# Reading a binding interface, one round at a time

The target is magnesium-dependent phosphatase-1 from a Thermoproteota archaeon.

Target sequence: MPTLLVALDADGTIWSHKDISSCQPPFRKLAEDTLVDSKGNVVRLYPGVRELLRRLKSAGILIALVTWNRPEPVMEALRKLEILEYFDYIKAEPHPRKHEMILSLLEEAGLEVSPDHIVYVDDRDIHLKDILGRVGQVDFVYMWRDVKSHGELLAYILRRASALCGHPRLSR

Starting binder sequence: MKKRERIDKPTSYFIETYYRIDGKVYRQKKDKKTGKVFKPRELFNPEIFLKLAKKYPKRELTPEEFEKFKENLK

Backbone model:
């Protein structure tokens, strides 16, 4: 079966905060989907993200987090939001070179995926030029522009997965 | 005599344990910081086990480890 990899950004893509690296751990859990840091900064998981992650995992789709952030606040948020388990791979690095992060995770995982079997999701396109040039012609989904919700994102990804497998099992 | 094998692969945030049991391959993650062990998940491509065996030591599960694997699958 062909492998599909979904590479998700963090800030503005899975949670509402625009720069989790500016937060001051430890986080406290205010609600199932809501964290607050020691300074009062709120990190809120977008509605539909838990279902997205659960459905992608259930469909056998590989999930990576690829984020320009310090790893410590990212990892704590993933743990306390209880979504860490869904991520097959995590690259949280305090530099903008997402293409390096993607190439590194592919090598580390021993993954041989065609670039068009990588669905790259980001609420910004600032990394896209380097990804297209250095990783290849990935399937970029511009969060909040190409899709307006995580339900729409899920539907798109499941359609891609179904087309690769050639059967409807992945559509549920 | 069914062969039940495992490979442990440390990564940046997890220890990944790959099991080959009855022709199926499973991957189980353990959080390196907290020690939390996640549910094993069957992989769609069992050939990954053979590739990993070229890089990482392979060993047989003890009966105790196999029982724990079964419990964690539930």
């Amino acid at each position: 079966m062909p492998t599909l990899l979904v590479a998700l950004d963090a800030d503005g893509t899975i949670w509402s905060h625009k720069d989790i690296s500016s937060c001051q751990p430890p986080f406290r859990k205010l609600a199932e989907d809501t964290l607050v840091d020691s300074k009062g900064n709120v990190v809120r998981l977008y509605p539909g993200v838990r279902e997205l992650l659960r459905r992608l995992k259930s469909a056998g789709i590989l999930i990576a987090l690829v984020t320009w952030n310090r790893p410590e606040p990212v990892m704590e948020a993933l743990r306390k939001l209880e979504i860490l388990e869904y991520f097959d791979y995590i690259k949280a690095e305090p530099h903008p070179r997402k293409h390096e992060m993607i190439l590194s995770l592919l090598e580390e995982a021993g993954l041989e995926v065609s670039p068009d079997h990588i669905v790259y999701v980001d609420d910004r396109d600032i990394h896209l030029k380097d990804i297209l040039g250095r990783v290849g012609q990935v399937d970029f989904v511009y969060m909040w522009r190409d899709v307006k919700s995580h339900g729409e994102l899920l539907a798109y990804i499941l359609r891609r997965a179904s087309a690769l497998c050639g059967h409807p099992r992945l559509s549920r | 005599m069914k062969k039940r094998e495992r490979i442990d692969k440390p990564t940046s945030y997890f220890i990944e344990t790959y099991y080959r049991i009855d022709g199926k391959v499973y991957r189980q993650k353990k959080d390196k910081k907290t020690g939390k062990v996640f549910k094993p998940r069957e992989l769609f491509n069992p050939e990954i086990f053979l590739k990993l065996a070229k890089k990482y030591p392979k060993r047989e599960l003890t009966p105790e480890e196999f029982e724990k694997f079964k419990e964690n699958l539930k």

The structures and the outcomes below are all computed at the binding interface, not measured in a laboratory.

## Round 1: Y13Q + F14W

The starting design is the first baseline. Its Tyr13, in a loop, packs against the target's Pro71, Met75 and Ile90, while Phe14, on a neighbouring strand, packs against the target's Leu84 and Ile90. Does Y13Q + F14W favour or disfavour binding?

It is predicted to disfavour binding, strongly. The model no longer settles on a trustworthy arrangement, so no new contacts can be read. Polar glutamine probably suits this largely nonpolar patch poorly. The baseline stays.

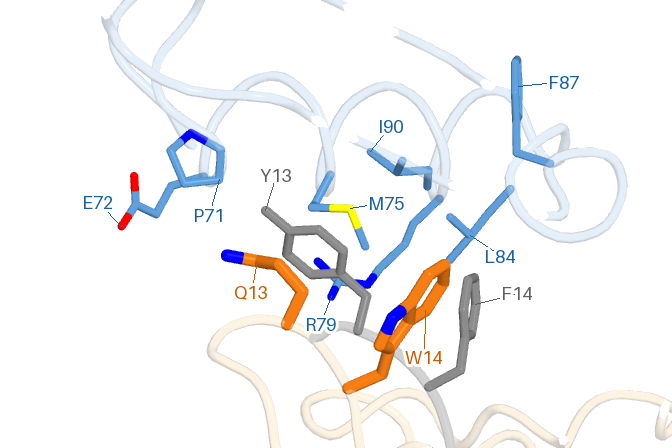
Close-up of Y13Q and F14W, with old side chains gray, new ones orange, and target residues including Met75, Leu84 and Ile90 blue. The close-ups each come from a single predicted structure, whose polar contacts are dashed; the text goes by what most predictions agree on, which may be fewer bonds.

## Round 2: R27L + R41Y

On a strand, the binder's Arg27 forms a salt bridge with the target's Asp88. In a loop, Arg41 packs against the target's Lys57. Is R27L + R41Y expected to enhance affinity or reduce it?

Expected to reduce it, by a wide margin. The complex has no reliable predicted pose. Leucine carries no charge to pair with Asp88, which may be part of the problem. Neither mutation is kept.

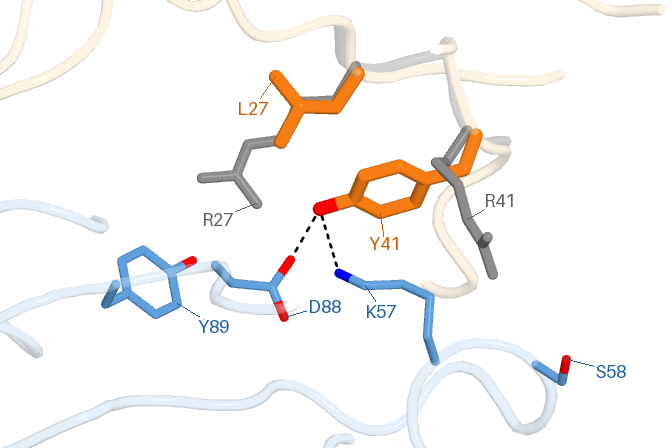
Close-up of R41Y and R27L near the target's Lys57 and Asp88.

## Round 3: K29E + F44M

Strand residue Lys29 hydrogen-bonds to the backbone of the target's Glu85 and Phe87. Loop residue Phe44 packs against the target's Met1, Ala59 and Gly60. Could you order K29E + F44M without worrying about losing binding?

No, binding likely drops a great deal. Again the predicted placement is too uncertain to interpret. K29E puts a negative charge where acidic Glu85 is close by, a likely source of repulsion. The baseline is unchanged.

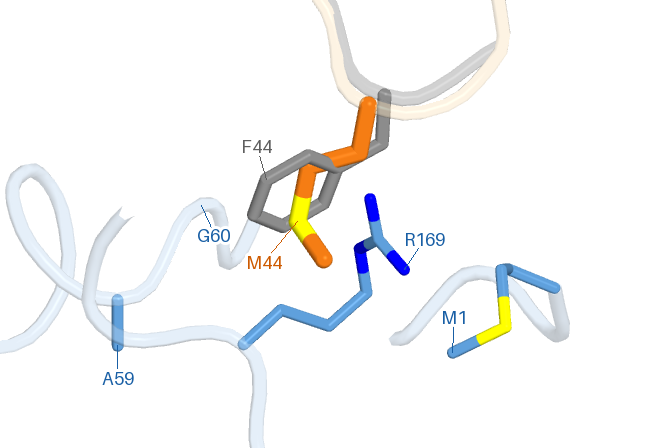
Close-up of F44M near the target's Met1, Ala59 and Gly60.

## Round 4: K29R + F38I + F44K

Lys29 and Phe44 come up again, with the contacts just described. Joining them is Phe38, a strand residue that packs against the target's Leu84 and Glu85. With K29R + F38I + F44K, would you call the result a stronger or weaker binder?

Stronger, by a large predicted margin, so all three mutations enter the baseline. Arg29 now hydrogen-bonds to the backbone of the target's Phe87 and Asp88, and packs on Asp88. Ile38 keeps Glu85 but loses Leu84, and Lys44 hydrogen-bonds to the backbone of Gly60. Nearby, the binder's Asn45 gains a hydrogen bond to the backbone of Gly110, while Arg27 loses its salt bridge. Keeping a positive charge at 29, beside acidic Asp88, probably helps, but the three contributions cannot be separated.

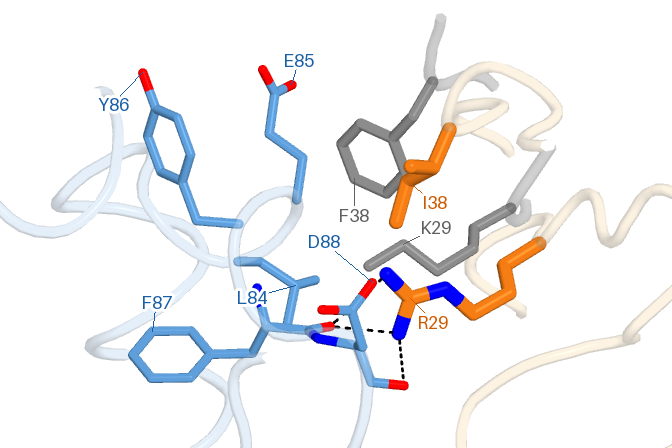
Close-up of K29R and F38I near the target's Leu84, Glu85, Phe87 and Asp88.

## Round 5: T34D + I48P

Thr34, in a loop, only grazes the target's Arg79. Ile48, in the helix, lies lightly against the target's Glu108, Ala109 and Gly110. Does T34D + I48P favour or disfavour binding?

It is predicted to disfavour it, heavily. Asp34 finds no lasting partner, despite the positive charge of Arg79 nearby, and Pro48 keeps only a faint touch on Ala109. Proline's smaller side chain may cover less surface, though such slight contacts do not fully explain so large a fall. The round 4 baseline stands.

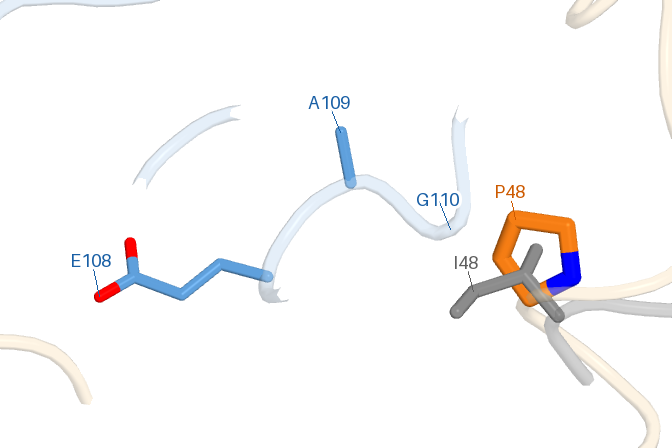
Close-up of I48P near the target's Glu108, Ala109 and Gly110.

## Round 6: Y13V + D31E

In the current baseline, Tyr13 packs on the target's Pro71 and Met75. Asp31, on a strand, forms a salt bridge with the target's Arg79. Is Y13V + D31E expected to be affinity-enhancing or affinity-reducing?

Expected to be reducing, and severely so. Val13 keeps Met75 but loses Pro71, as might be expected of a smaller side chain. Glu31 retains the salt bridge and also packs on Met75. Elsewhere Phe14 loses Leu84 and Lys33 loses Arg79, while Ile38 gains Leu84. Both mutations are dropped.

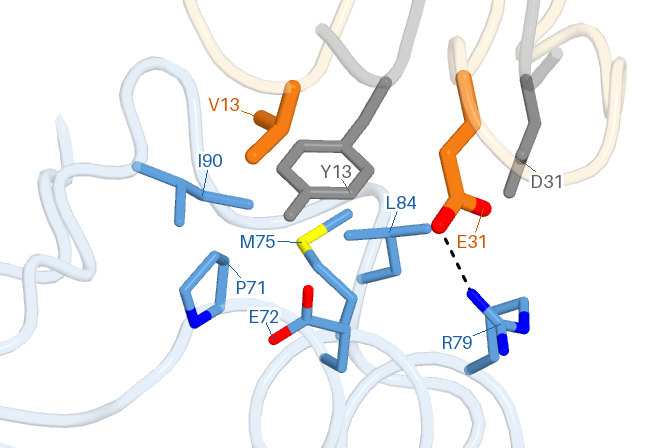
Close-up of Y13V and D31E near the target's Pro71, Met75 and Arg79.

## Round 7: K9R + F14Y

Lys9, on the first strand, is only loosely near the target's Glu108. Phe14 now packs on the target's Met75, Leu84 and Ile90. Is K9R + F14Y safe to order if you want to keep binding?

No, a steep loss is predicted, and the model offers no dependable pose. Since arginine preserves the charge at 9, the polar hydroxyl that tyrosine brings to a nonpolar patch is the likelier difficulty, though this pair cannot prove it. The baseline holds.

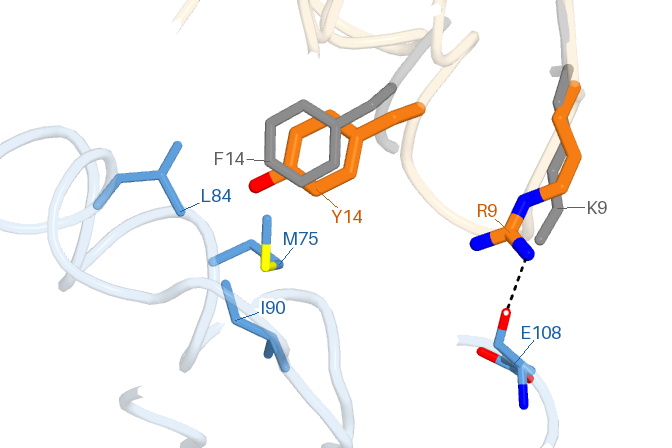
Close-up of F14Y and K9R near the target's Met75, Leu84, Ile90 and Glu108.

## Round 8: Y13W + R29S + I48Q

Three familiar positions change together: Tyr13 on Pro71 and Met75, Arg29 on the backbone of Phe87 and Asp88, and Ile48 lightly beside Glu108, Ala109 and Gly110. Would Y13W + R29S + I48Q make a stronger or weaker binder?

Weaker, by a large predicted step. No convincing complex emerges, so the new side chains cannot be placed. Serine is short and uncharged, and probably cannot replace Arg29 beside Asp88. None of the three is carried forward.

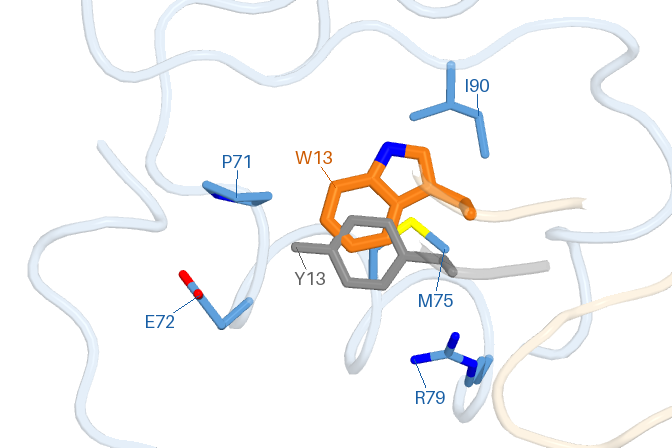
Close-up of Y13W near the target's Pro71, Met75 and Ile90.

## Round 9: K9N + I48R

Lys9 and Ile48 both make light contact near the target's Glu108, and Ile48 also reaches Ala109 and Gly110. Does K9N + I48R favour or disfavour binding?

Disfavour, and markedly, according to the prediction. Arg48 does gain a hydrogen bond to the backbone of Glu108, but Asn9 makes no lasting contact. Asn45 loses its hydrogen bond to Gly110, and Arg41 no longer packs on Lys57. One new bond apparently does not offset the rest. The baseline remains that of round 4.

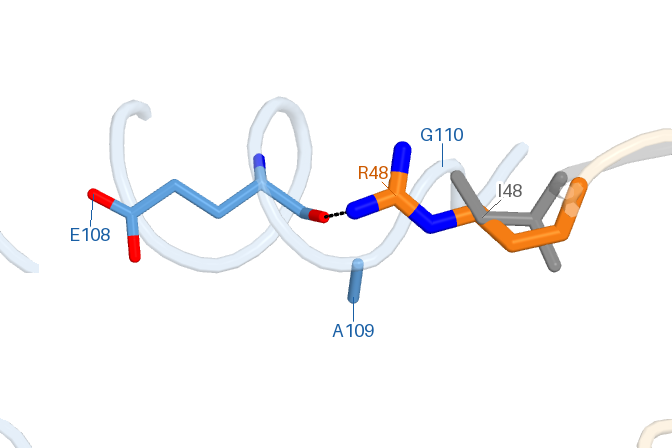
Close-up of I48R near the target's Glu108, Ala109 and Gly110.

## Round 10: Y13M + R41N

Tyr13 packs on the target's Pro71 and Met75. Arg41 packs on the target's Lys57, although both are positively charged. Is Y13M + R41N expected to enhance affinity or reduce it?

Expected to enhance it, by a clear margin, though a smaller one than in round 4. Met13 packs on Met75 and Ile90, giving up Pro71, and Ile38 regains Leu84. Asn41 makes no steady contact, so its likely benefit is removing a like charge from beside Lys57. Both mutations join the baseline, with their shares unresolved.

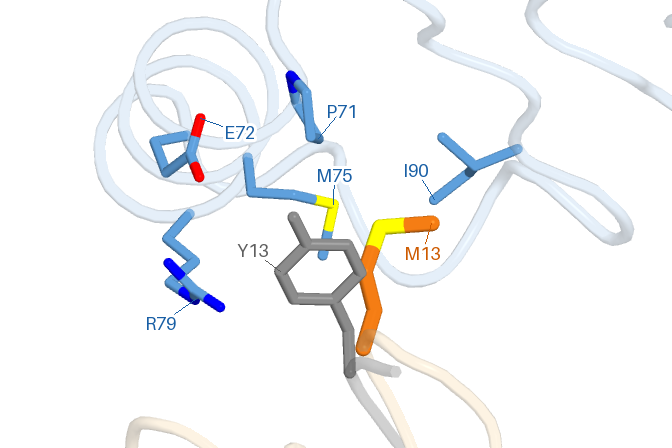
Close-up of Y13M near the target's Pro71, Met75 and Ile90.

## Round 11: K9R + F14Y + K51E

The pair from round 7 returns on the new baseline, now with a helix mutation. Lys51 forms a salt bridge with the target's Glu107 and hydrogen-bonds to its backbone. Can you order K9R + F14Y + K51E without fearing a loss?

No, binding likely falls sharply. The binder moves to a different site: Arg9 meets the target's Gln137 and Val138, Tyr14 packs on Tyr156, and Glu51 contacts Lys129, Leu132 and Gly133. In the original pose, Glu51 would probably have been repelled by Glu107. The baseline stays.

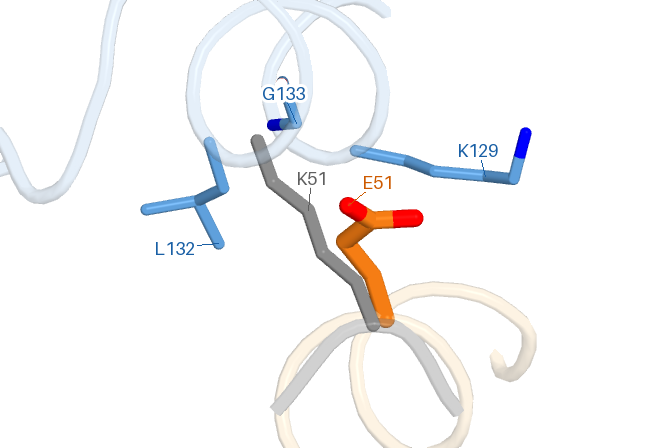
Close-up of K51E near the target's Lys129, Leu132 and Gly133, with the old binder laid onto the new pose.

## Round 12: K9L + D31S + I48V

Lys9 sits lightly near Glu108, Asp31 holds its salt bridge with Arg79, and Ile48 packs on Ala109. If K9L + D31S + I48V were made, would the binder be stronger or weaker?

Weaker, with a large predicted drop and no pose firm enough to examine. Ser31 has no charge to offer Arg79, a plausible contributor. The baseline is untouched.

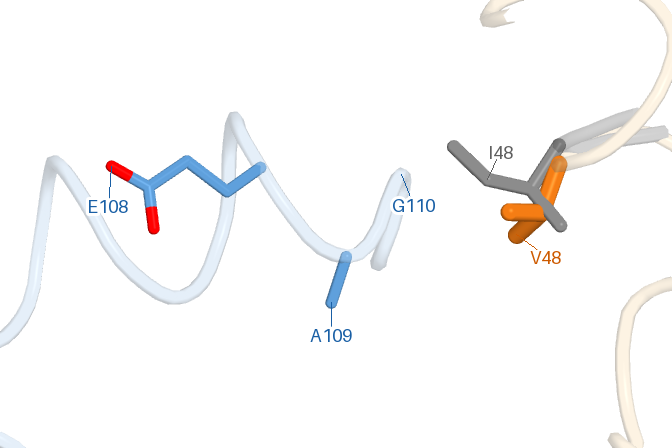
Close-up of I48V near the target's Glu108, Ala109 and Gly110, with the variant laid onto the earlier design's pose.

## Round 13: F14H + I48V

Here I48V reappears beside a change to Phe14, which packs on the target's Met75, Leu84 and Ile90. Does F14H + I48V favour or disfavour binding?

It is predicted to disfavour binding strongly. The binder relocates, with His14 on the target's Tyr156 and Val48 on Leu128 and Lys129. Histidine is more polar than phenylalanine, so it probably fits the original nonpolar patch less well. Neither mutation is kept.

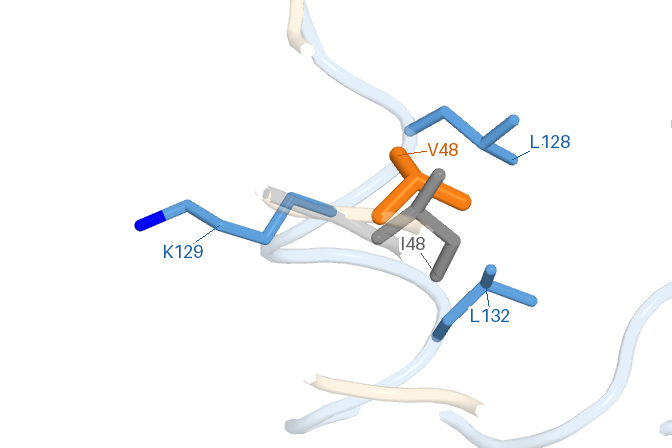
Close-up of I48V near the target's Leu128, Lys129 and Leu132, with the old binder laid onto the new pose.

## Round 14: N45E + I48F + K51N

Asn45, in a loop, hydrogen-bonds to the backbone of the target's Ala109 and Gly110. Ile48 packs on Ala109, and Lys51 pairs with Glu107. Is N45E + I48F + K51N expected to be enhancing or reducing?

Expected to be reducing, and greatly. The prediction cannot fix the binder in place. Asn51 lacks the charge that Lys51 used to pair with Glu107, which may contribute. The baseline carries on.

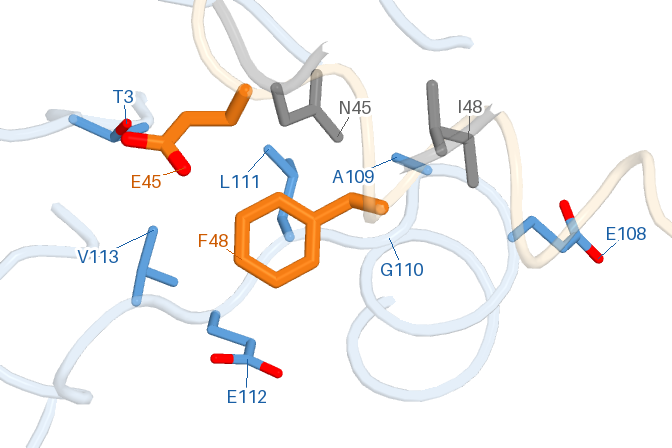
Close-up of I48F and N45E near the target's Glu108, Ala109 and Gly110, with the variant laid onto the earlier design's pose.

## Round 15: R29L + K33R

Arg29 hydrogen-bonds to the backbone of the target's Phe87 and Asp88. Lys33, in a loop, packs on the target's Arg79. Would ordering R29L + K33R leave binding intact?

No, a large loss is likely, and the modelled complex is too unsure to show new contacts. Leu29 can neither carry a charge nor hydrogen-bond through its side chain, so it probably cannot do Arg29's job. Both mutations are set aside.

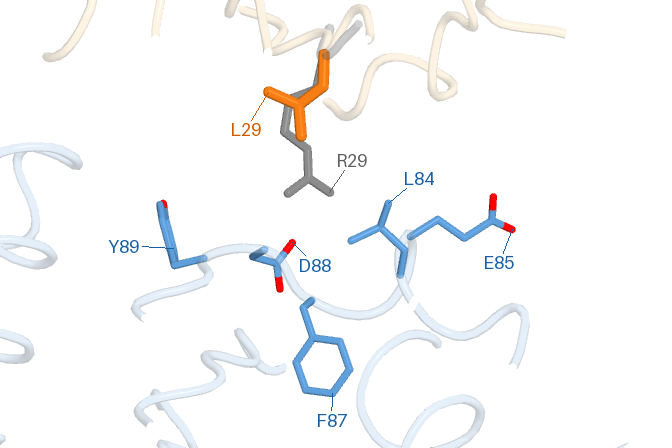
Close-up of R29L near the target's Glu85, Phe87 and Asp88, with the variant laid onto the earlier design's pose.

## Round 16: R27H + I38V + E47V

Arg27 now hydrogen-bonds to the backbone of the target's Asp88, and Ile38 packs on Leu84 and Glu85. Glu47, in the helix, has no steady partner. Would R27H + I38V + E47V give a stronger or weaker binder?

Weaker, by a wide predicted margin, without a credible pose. Valine is smaller than isoleucine and may fill less space at 38, but the contacts do not say which mutation matters most. The baseline stays.

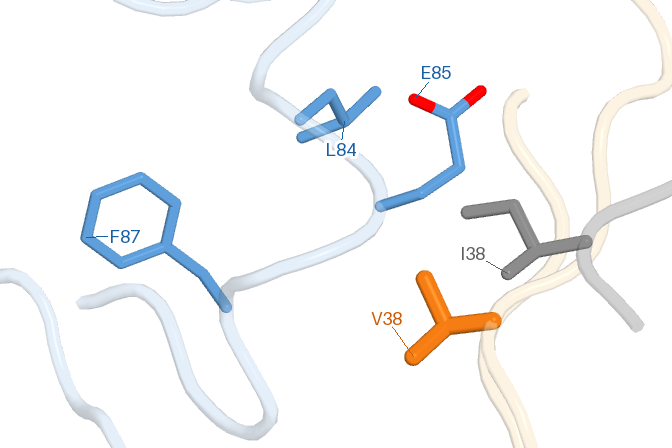
Close-up of I38V near the target's Leu84, Glu85 and Phe87.

## Round 17: R29I + D31N + I48E

Arg29 reaches the backbone of Phe87 and Asp88, Asp31 pairs with Arg79, and Ile48 packs on Ala109. Does R29I + D31N + I48E favour or disfavour binding?

It is predicted to disfavour binding, by a large amount, and no usable pose results. Two charged side chains at the interface become neutral, which probably costs the Arg79 salt bridge. The mutations are not adopted.

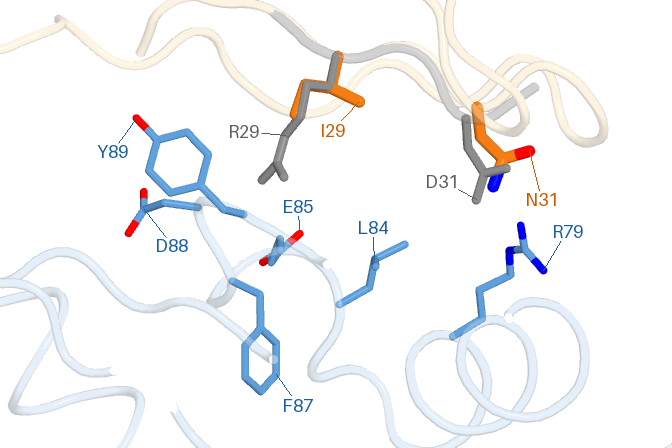
Close-up of R29I and D31N near the target's Arg79, Phe87 and Asp88, with the variant laid onto the earlier design's pose.

## The best design

The best design is the round 10 baseline: the starting binder with Y13M, K29R, F38I, R41N and F44K. It is predicted to be far stronger than the start, with a confident interface.

Final binder sequence: MKKRERIDKPTSMFIETYYRIDGKVYRQRKDKKTGKVIKPNELKNPEIFLKLAKKYPKRELTPEEFEKFKENLK

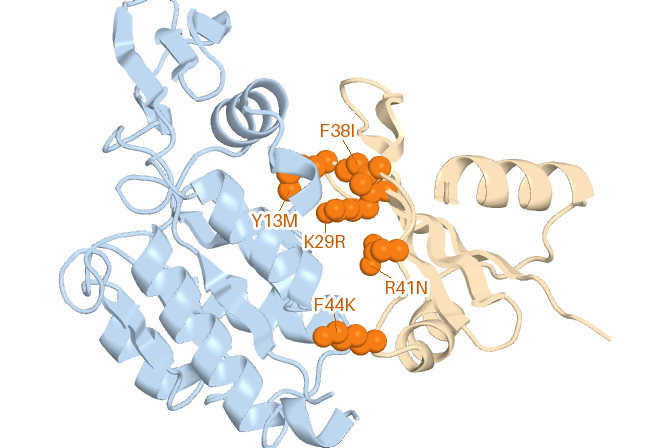
The whole final complex, with the target pale blue, the binder pale orange, and side chains that differ from the start as orange spheres.

## What this target wants from a binder

The predictions favor a nonpolar center. Phe14 faces the target's Met75, Leu84 and Ile90, and tryptophan, tyrosine and histidine all appear in losing sets there. Beside it, methionine at 13 belongs to a winning pair, while glutamine, valine and tryptophan do not. Isoleucine at 38 also serves this patch.

Around that center, charge should complement the target. Position 29 favors a long, positive side chain near Asp88: arginine is in a winning set, while glutamate, serine, leucine and isoleucine are in losing ones. Arg27 also reaches Asp88, Asp31 pairs with Arg79, and Lys51 pairs with Glu107. No replacement tried at these three helps, not even glutamate at 31, which keeps its salt bridge.

At the edge, Lys44 and Asn45 hydrogen-bond to the target's backbone at Gly60, and at Ala109 and Gly110. Ile48 packs on Ala109, and none of its replacements, whether polar, charged or nonpolar, appears in a winning set.

The things to avoid are polar groups in the nonpolar patch, lost or reversed charges opposite Asp88, Arg79 and Glu107, and probably a positive charge beside Lys57. Every round changed at least two residues, so these lessons describe positions with some confidence, but single mutations only tentatively.